The target is the NIF system FeS cluster assembly NifU N-terminal domain-containing protein from Candidatus Shapirobacteria, or possibly one domain of it.

Target sequence: MDDIYKEIILEHYQNPNHRGKIEAERNVGNANKRSSNVSLRSKVYVAGEVNMTCGDSLKIFAKIINDKIVDAKFEGGGCAISMAAVDMLLDKVIGMKLSDVKKMSGAEIEKMMGVELTPSRKKCAYLGLEVLKKL

Starting minibinder sequence: PPPFTRSEMELAALMIVADARRDGIRLGDLDDDELERVARRYLPYFGGFTLDNEPTAREFMPIFRRAVRERQ

All structures and binding effects here are computed predictions, not measurements.

## Variant 1: E8->Y

Q: In the binder's first helix, E8 lies against target L117, hydrogen-bonds to T118 and forms a salt bridge with R121. Is E8->Y predicted to strengthen or weaken binding?

A: It is predicted to weaken it greatly. No reliable bound structure emerges, probably because a bulky, neutral tyrosine cannot replace the carboxylate's charge and hydrogen bonds.

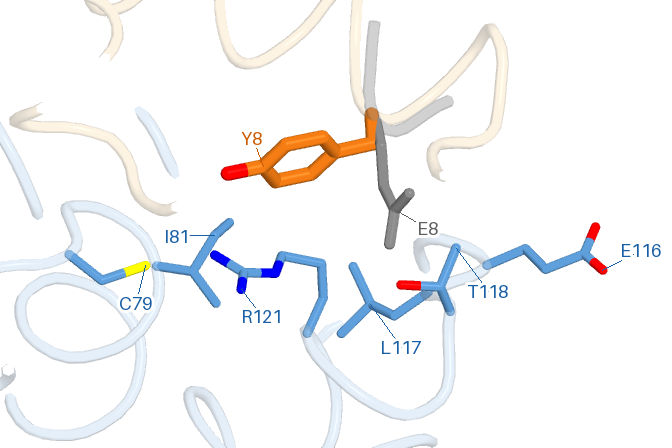
Binder E8->Y, with the old side chain gray, the new one orange, and target residues including L117, T118 and R121 blue. Throughout, dashed lines are the polar contacts of just the one model drawn; some don't hold up in repeat predictions, and the text doesn't count them.

## Variant 2: M15->K

Q: Farther along that helix, M15 rests on target L10, Y13 and A80. Does M15->K give better affinity than the starting design?

A: No, predicted affinity is far poorer, and the binder's placement becomes uncertain. Burying a charge in this largely nonpolar patch is likely costly.

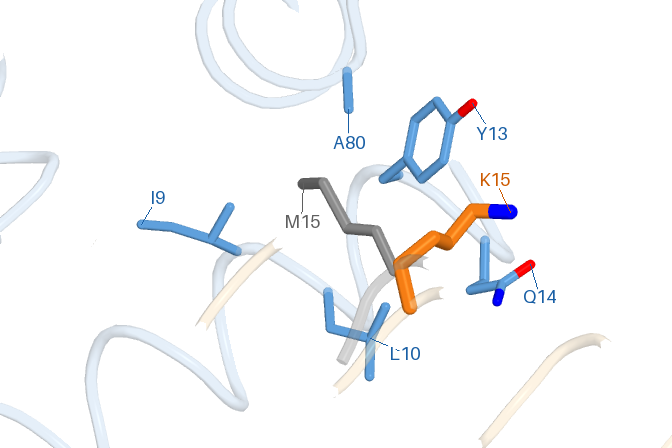
Binder M15->K with target I9, L10, Y13, Q14 and A80.

## Variant 3: P3->A/L11->F

Q: Binder loop residue P3 hydrogen-bonds through its backbone to target R121, while first-helix L11 touches target K6 and I9. Should we expect P3->A/L11->F to improve the binder?

A: No, expect a steep decline, with no convincing modelled complex. Phenylalanine may be too large for leucine's place, though the two effects cannot be separated.

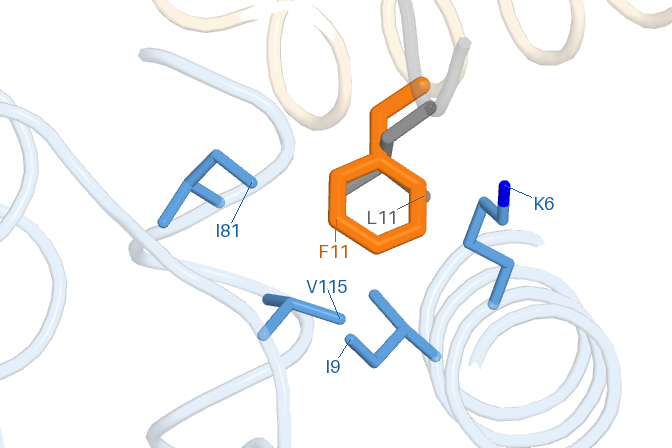
Binder L11->F with target K6, I9, I81 and V115.

## Variant 4: L11->Y/M15->S

Q: Together, binder L11 and M15 cover target K6, I9, L10, Y13 and A80. Would L11->Y/M15->S make a stronger or weaker candidate?

A: Much weaker, the prediction suggests, and how it would dock is unclear. Crowding at position 11, lost nonpolar surface at 15, or both could be responsible.

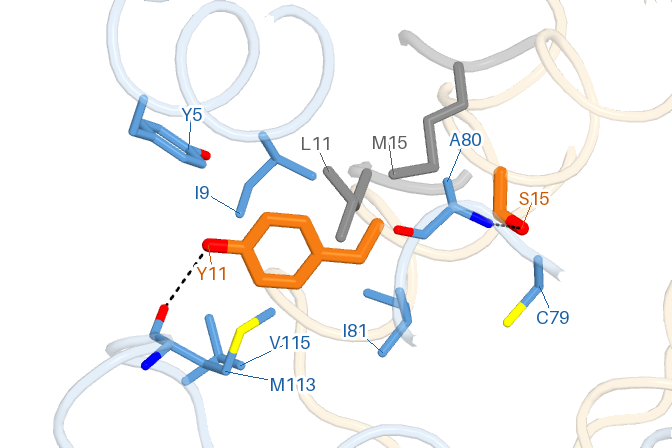
Binder L11->Y/M15->S with target residues including I9, A80, I81 and V115.

## Variant 5: Y45->R

Q: Y45, in the binder's second helix, shares a backbone-to-backbone hydrogen bond with target A80. Is Y45->R predicted to strengthen or weaken binding?

A: It is predicted to strengthen it, making this the best design so far. Arginine keeps the same backbone bond, so the contacts do not explain the gain.

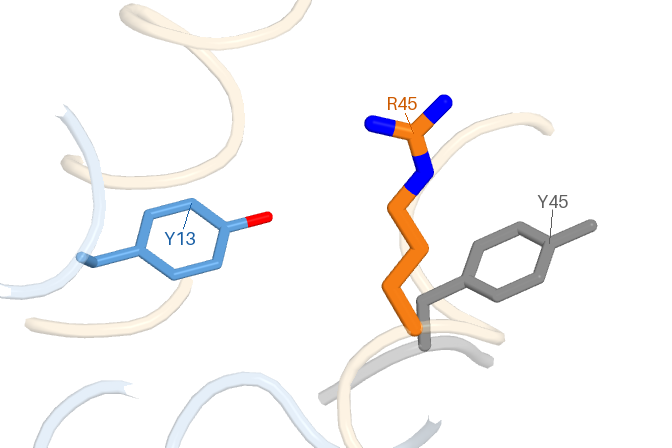
Binder Y45->R with target Y13.

## Variant 6: F49->M

Q: Binder loop residue F49 has no consistent contact with the target. Does F49->M give better affinity than the best design so far?

A: No, predicted affinity is about equal, and F49 stays. Methionine also finds no steady partner. Elsewhere, binder M15 gains contact with target L10 and binder F46 with target Y13, to no evident benefit.

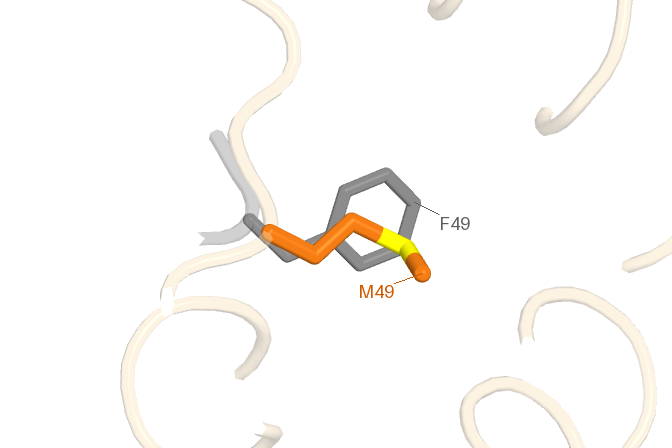
Binder F49->M, with no target residue near enough to draw.

## Variant 7: P3->S

Q: In the best design so far, binder P3 only grazes target T118 and R121. If we introduce P3->S, should we expect improvement?

A: No, expect no meaningful change, so P3 remains. Serine just brushes target T118, suggesting that this peripheral side chain contributes little.

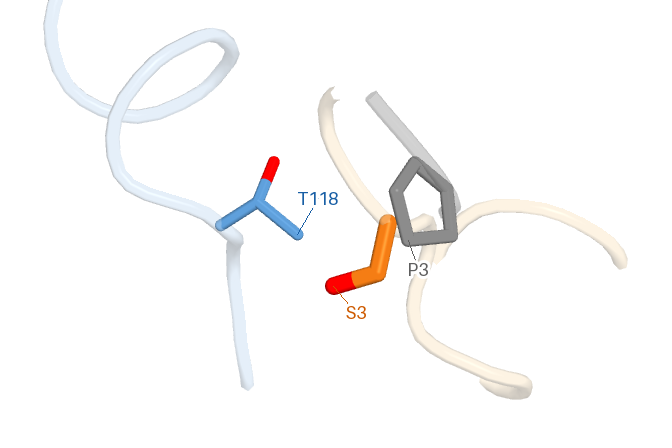
Binder P3->S with target T118.

## Variant 8: S7->D

Q: S7, in the binder's first helix, hydrogen-bonds to target D2. Would S7->D make a stronger or weaker candidate?

A: Stronger, by prediction, and D7 is carried forward with R45. The aspartate forms a salt bridge with target K6, packs against V115 and E116, and hydrogen-bonds to the E116 backbone. These gains apparently outweigh the nearby negative charge of target D2 and a lost contact between binder L11 and target I81.

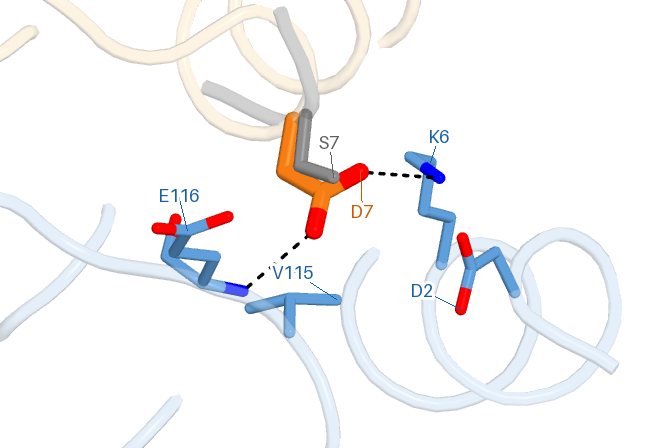
Binder S7->D with target D2, K6, V115 and E116.

## Variant 9: E8->K/L11->I

Q: Binder E8 engages target L117, T118 and R121, and binder L11 meets target K6 and I9. Is E8->K/L11->I predicted to strengthen or weaken binding?

A: It is predicted to weaken it sharply, leaving no dependable structure to inspect. Lysine plausibly repels target R121, although isoleucine's different branching could also hurt.

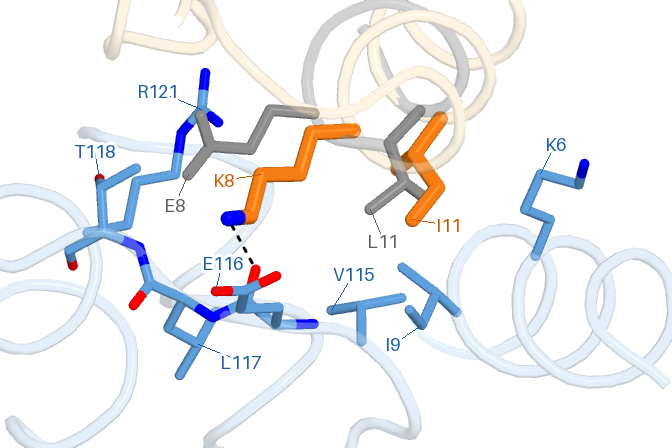
Binder E8->K/L11->I with target residues including K6, I9, T118 and R121.

## Variant 10: D19->F

Q: On the binder's first helix, D19 both touches and hydrogen-bonds to target Y13. Does D19->F give better affinity?

A: No, computed affinity is poorer. Phenylalanine still meets Y13 but cannot hydrogen-bond, which may explain the drop. Other contacts shift too: binder M15 leaves target Y13, binder R22 loses its bond to target Q14, and binder F46 trades target A80 for I81.

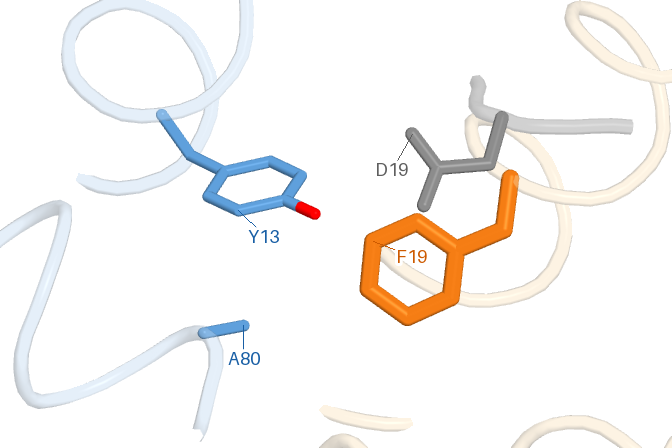
Binder D19->F with target Y13 and A80.

## Variant 11: D7->I/R22->D

Q: Binder D7 bonds to target K6 and E116, while R22, on the same binder helix, hydrogen-bonds to the backbone of target Q14. Should we expect D7->I/R22->D to help?

A: No, expect a large decline. Isoleucine touches target D2, K6 and V115 without polar bonds, binder D22 has no lasting partner, and binder T5 slips off target L117. Losing polar links at both ends of the helix is a likely cause.

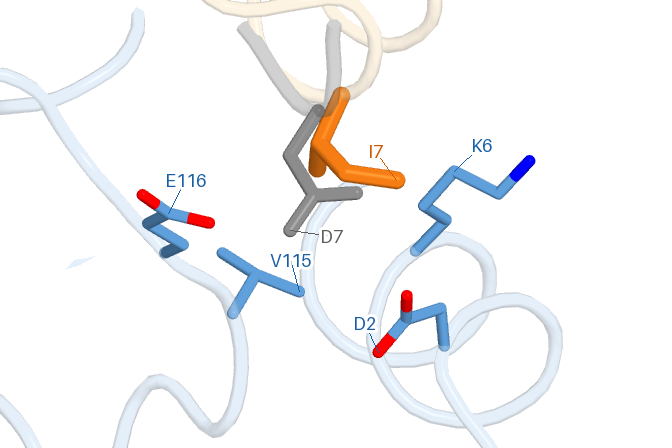
Binder D7->I with target D2, K6, V115 and E116.

## Variant 12: F46->V

Q: Binder loop residue F46 leans on target A80. Would F46->V make a stronger or weaker candidate?

A: Neither; it is predicted to be equivalent, and F46 stays. Valine takes over binder R45's backbone bond to target A80, while binder E8 loses its salt bridge to target R121. The aromatic ring appears dispensable here.

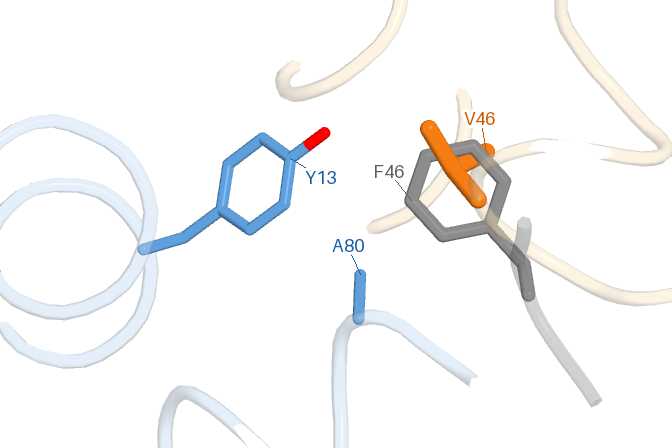
Binder F46->V with target Y13 and A80.

## Variant 13: D31->S

Q: D31 sits in a binder loop without steady target contact. Is D31->S predicted to strengthen or weaken binding?

A: Neither; predicted binding stays about the same, and D31 is retained. Serine also finds no partner, presumably because it is too far from the interface.

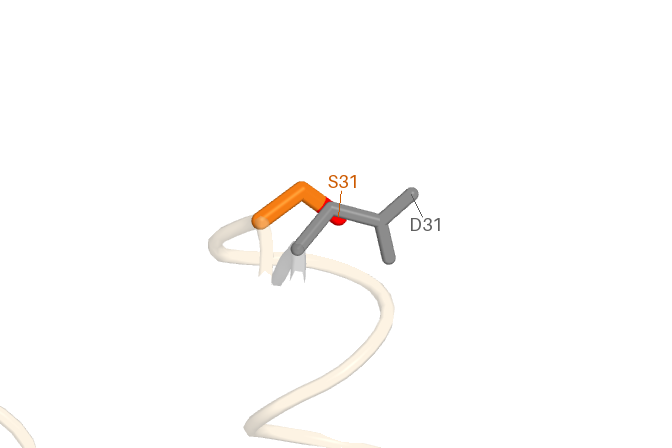
Binder D31->S, with no target residue close enough to show.

## Variant 14: D7->S/A12->G

Q: Binder D7 contacts target K6, V115 and E116, whereas A12, on the same binder helix, has no regular target contact. Does D7->S/A12->G give better affinity?

A: No, modelled affinity is poorer. Serine only skims those three residues, glycine stays out of contact, and binder R22 loses its bond to target Q14. Giving up the aspartate's bonds probably hurts, consistent with variant 8, and glycine may also loosen the helix.

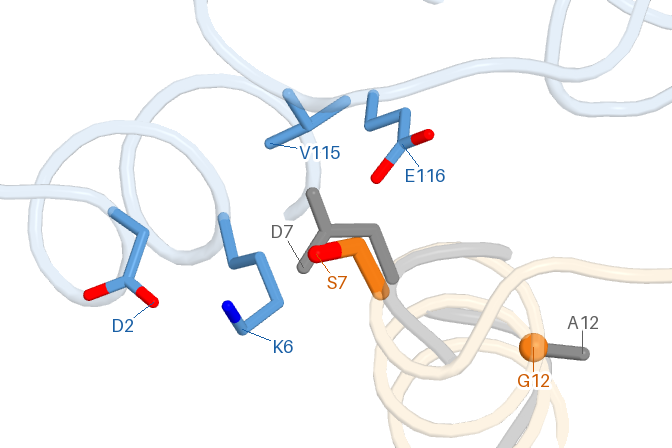
Binder D7->S/A12->G with target D2, K6, V115 and E116.

## Variant 15: E8->D/R45->Y

Q: Binder E8 bonds to target T118 and R121, and binder R45 pairs its backbone with that of target A80. If we introduce E8->D/R45->Y, should we expect improvement?

A: No, expect a severe decline. The shorter aspartate keeps the T118 hydrogen bonds but loses the R121 salt bridge. Tyrosine scarcely reaches target G78, C79 and A80, and binder R22 lets go of target Q14. Both the shorter reach and the reversal of variant 5 may contribute.

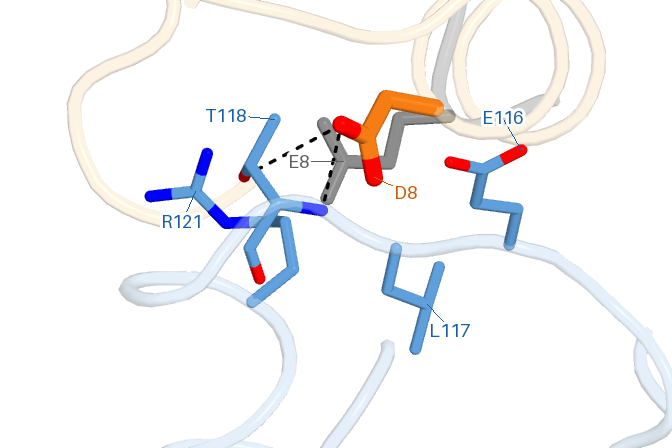
Binder E8->D with target E116, L117, T118 and R121.

## Variant 16: M15->F/F46->V

Q: In the best design so far, binder M15 touches target Y13, and binder F46 touches target A80. Would M15->F/F46->V make a stronger or weaker candidate?

A: Stronger, according to the prediction, and both substitutions are kept. F15 spreads across target I9, L10, Y13, A80 and I81. The contact shifts of variant 12 recur, binder G48 gains a backbone bond to target R121, and binder R22 releases target Q14. Since F46->V alone makes little difference, fuller hydrophobic packing by F15 is the likely reason.

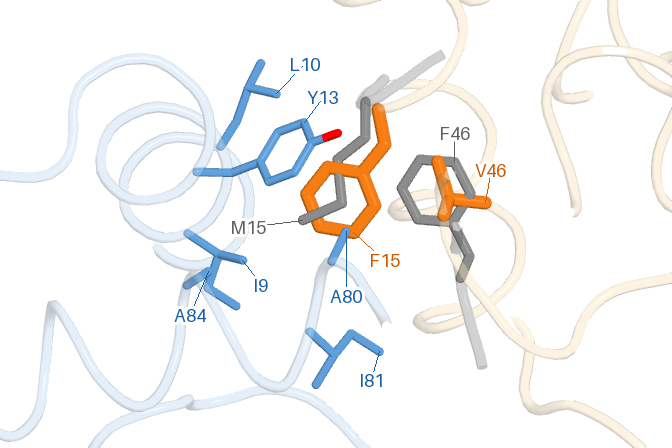
Binder M15->F/F46->V with target I9, L10, Y13, A80, I81 and A84.

## Variant 17: P3->Q/F15->D

Q: Binder P3 lightly brushes target T118, while binder F15 covers the patch around target L10, Y13 and A80. Is P3->Q/F15->D predicted to strengthen or weaken binding?

A: It is predicted to weaken it drastically, with no trustworthy bound arrangement. As in variant 2, a charge on this nonpolar patch is the likely problem, though glutamine's effect is not isolated.

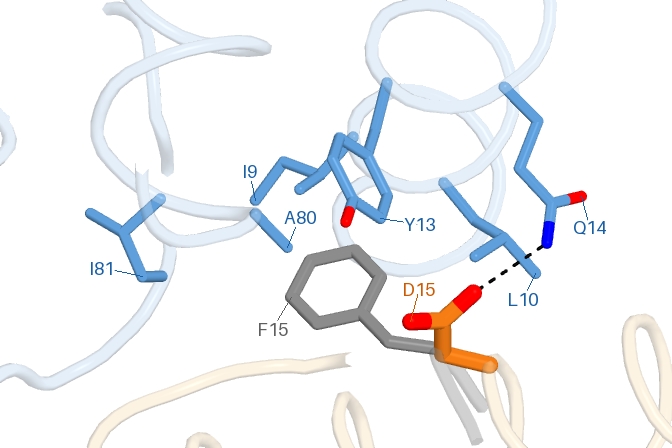
Binder F15->D with target residues including I9, L10, Y13 and A80.

## Variant 18: E10->D

Q: E10, in the binder's first helix, forms a salt bridge with target K6. Does E10->D give better affinity?

A: No, predicted affinity is about equal, so E10 stays. Aspartate preserves the bridge, perhaps because the flexible lysine adjusts to a shorter partner. Binder G48 loses its bond to target R121 at no apparent cost.

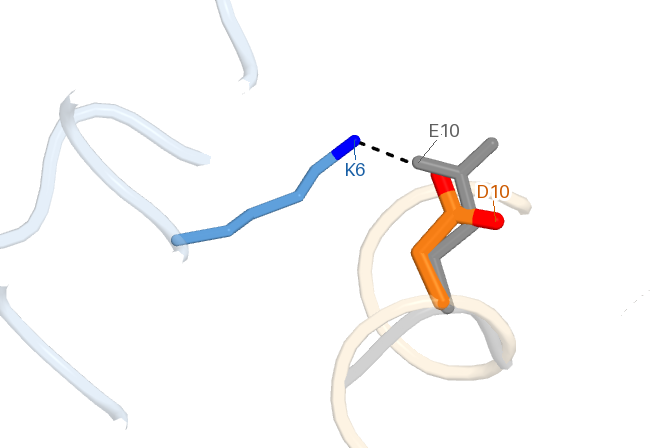
Binder E10->D with target K6.

## Variant 19: P3->N/F49->M

Q: Binder P3 grazes target T118, and binder F49 now lies against target R121. Should we expect P3->N/F49->M to improve the binder?

A: Yes, improvement is expected, and both substitutions are kept. Each new residue repeats its predecessor's contact, which does not explain the gain. Elsewhere, binder E8 regains its salt bridge to target R121, binder L14 meets target K6, and the backbone bond to target A80 returns from binder V46 to R45. Binder T5 and F15 lose contact with target L117 and I81, respectively. A subtle repositioning may be responsible, but neither substitution can be credited alone.

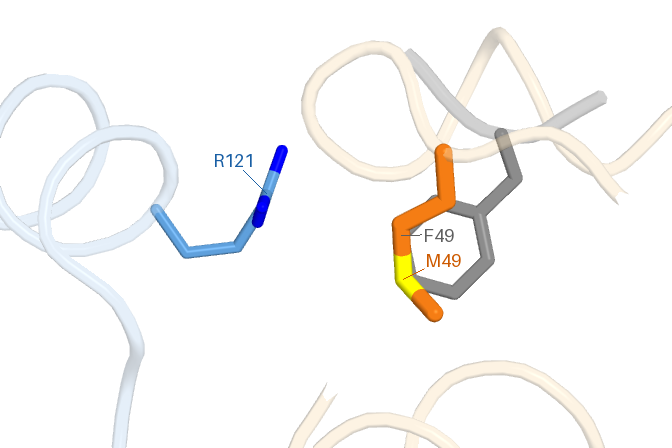
Binder F49->M with target R121.

## What this target wants from a binder

The best design overall is variant 19, which carries P3->N/S7->D/M15->F/Y45->R/F46->V/F49->M. Its interface is confidently modelled, and it is predicted to bind far better than the starting design.

Final sequence: PPNFTRDEMELAALFIVADARRDGIRLGDLDDDELERVARRYLPRVGGMTLDNEPTAREFMPIFRRAVRERQ

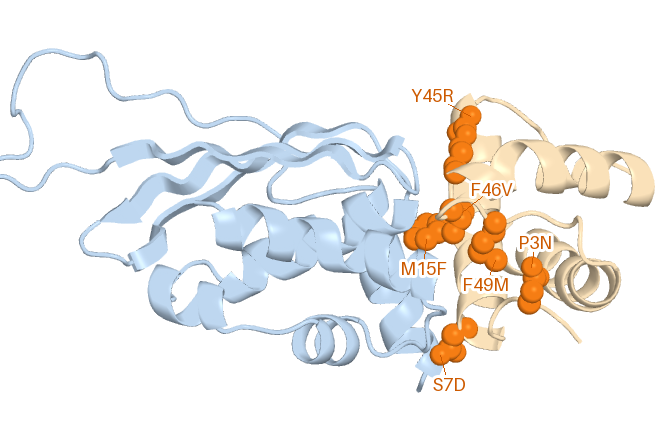
The final complex, with the target pale blue, the binder pale orange, and side chains that differ from the start as orange spheres.

The predictions favor a binder helix with a hydrophobic middle and polar anchors on either side. At one end, they favor acids: aspartate at 7 for target K6 and the E116 backbone, glutamate at 8 for target T118 and R121, and either acid at 10 for target K6. At the other, aspartate at 19 hydrogen-bonds to target Y13 and fares better than phenylalanine.

In the middle, they favor phenylalanine at 15 against target I9, L10, Y13 and A80, alongside binder leucines 11 and 14. Every variant replacing L11 fares far worse, although each also carries another substitution.

Binder residues 45 to 49 add a second contact surface against target A80, I81 and R121, partly through backbone bonds. Arginine is favored over tyrosine at 45, valine suffices at 46, and methionine at 49 brings a predicted gain when paired with asparagine at 3.

The predictions argue against placing a charge at binder position 15, removing or reversing the charge at 8, and giving up the polar bonds at 7 and 19.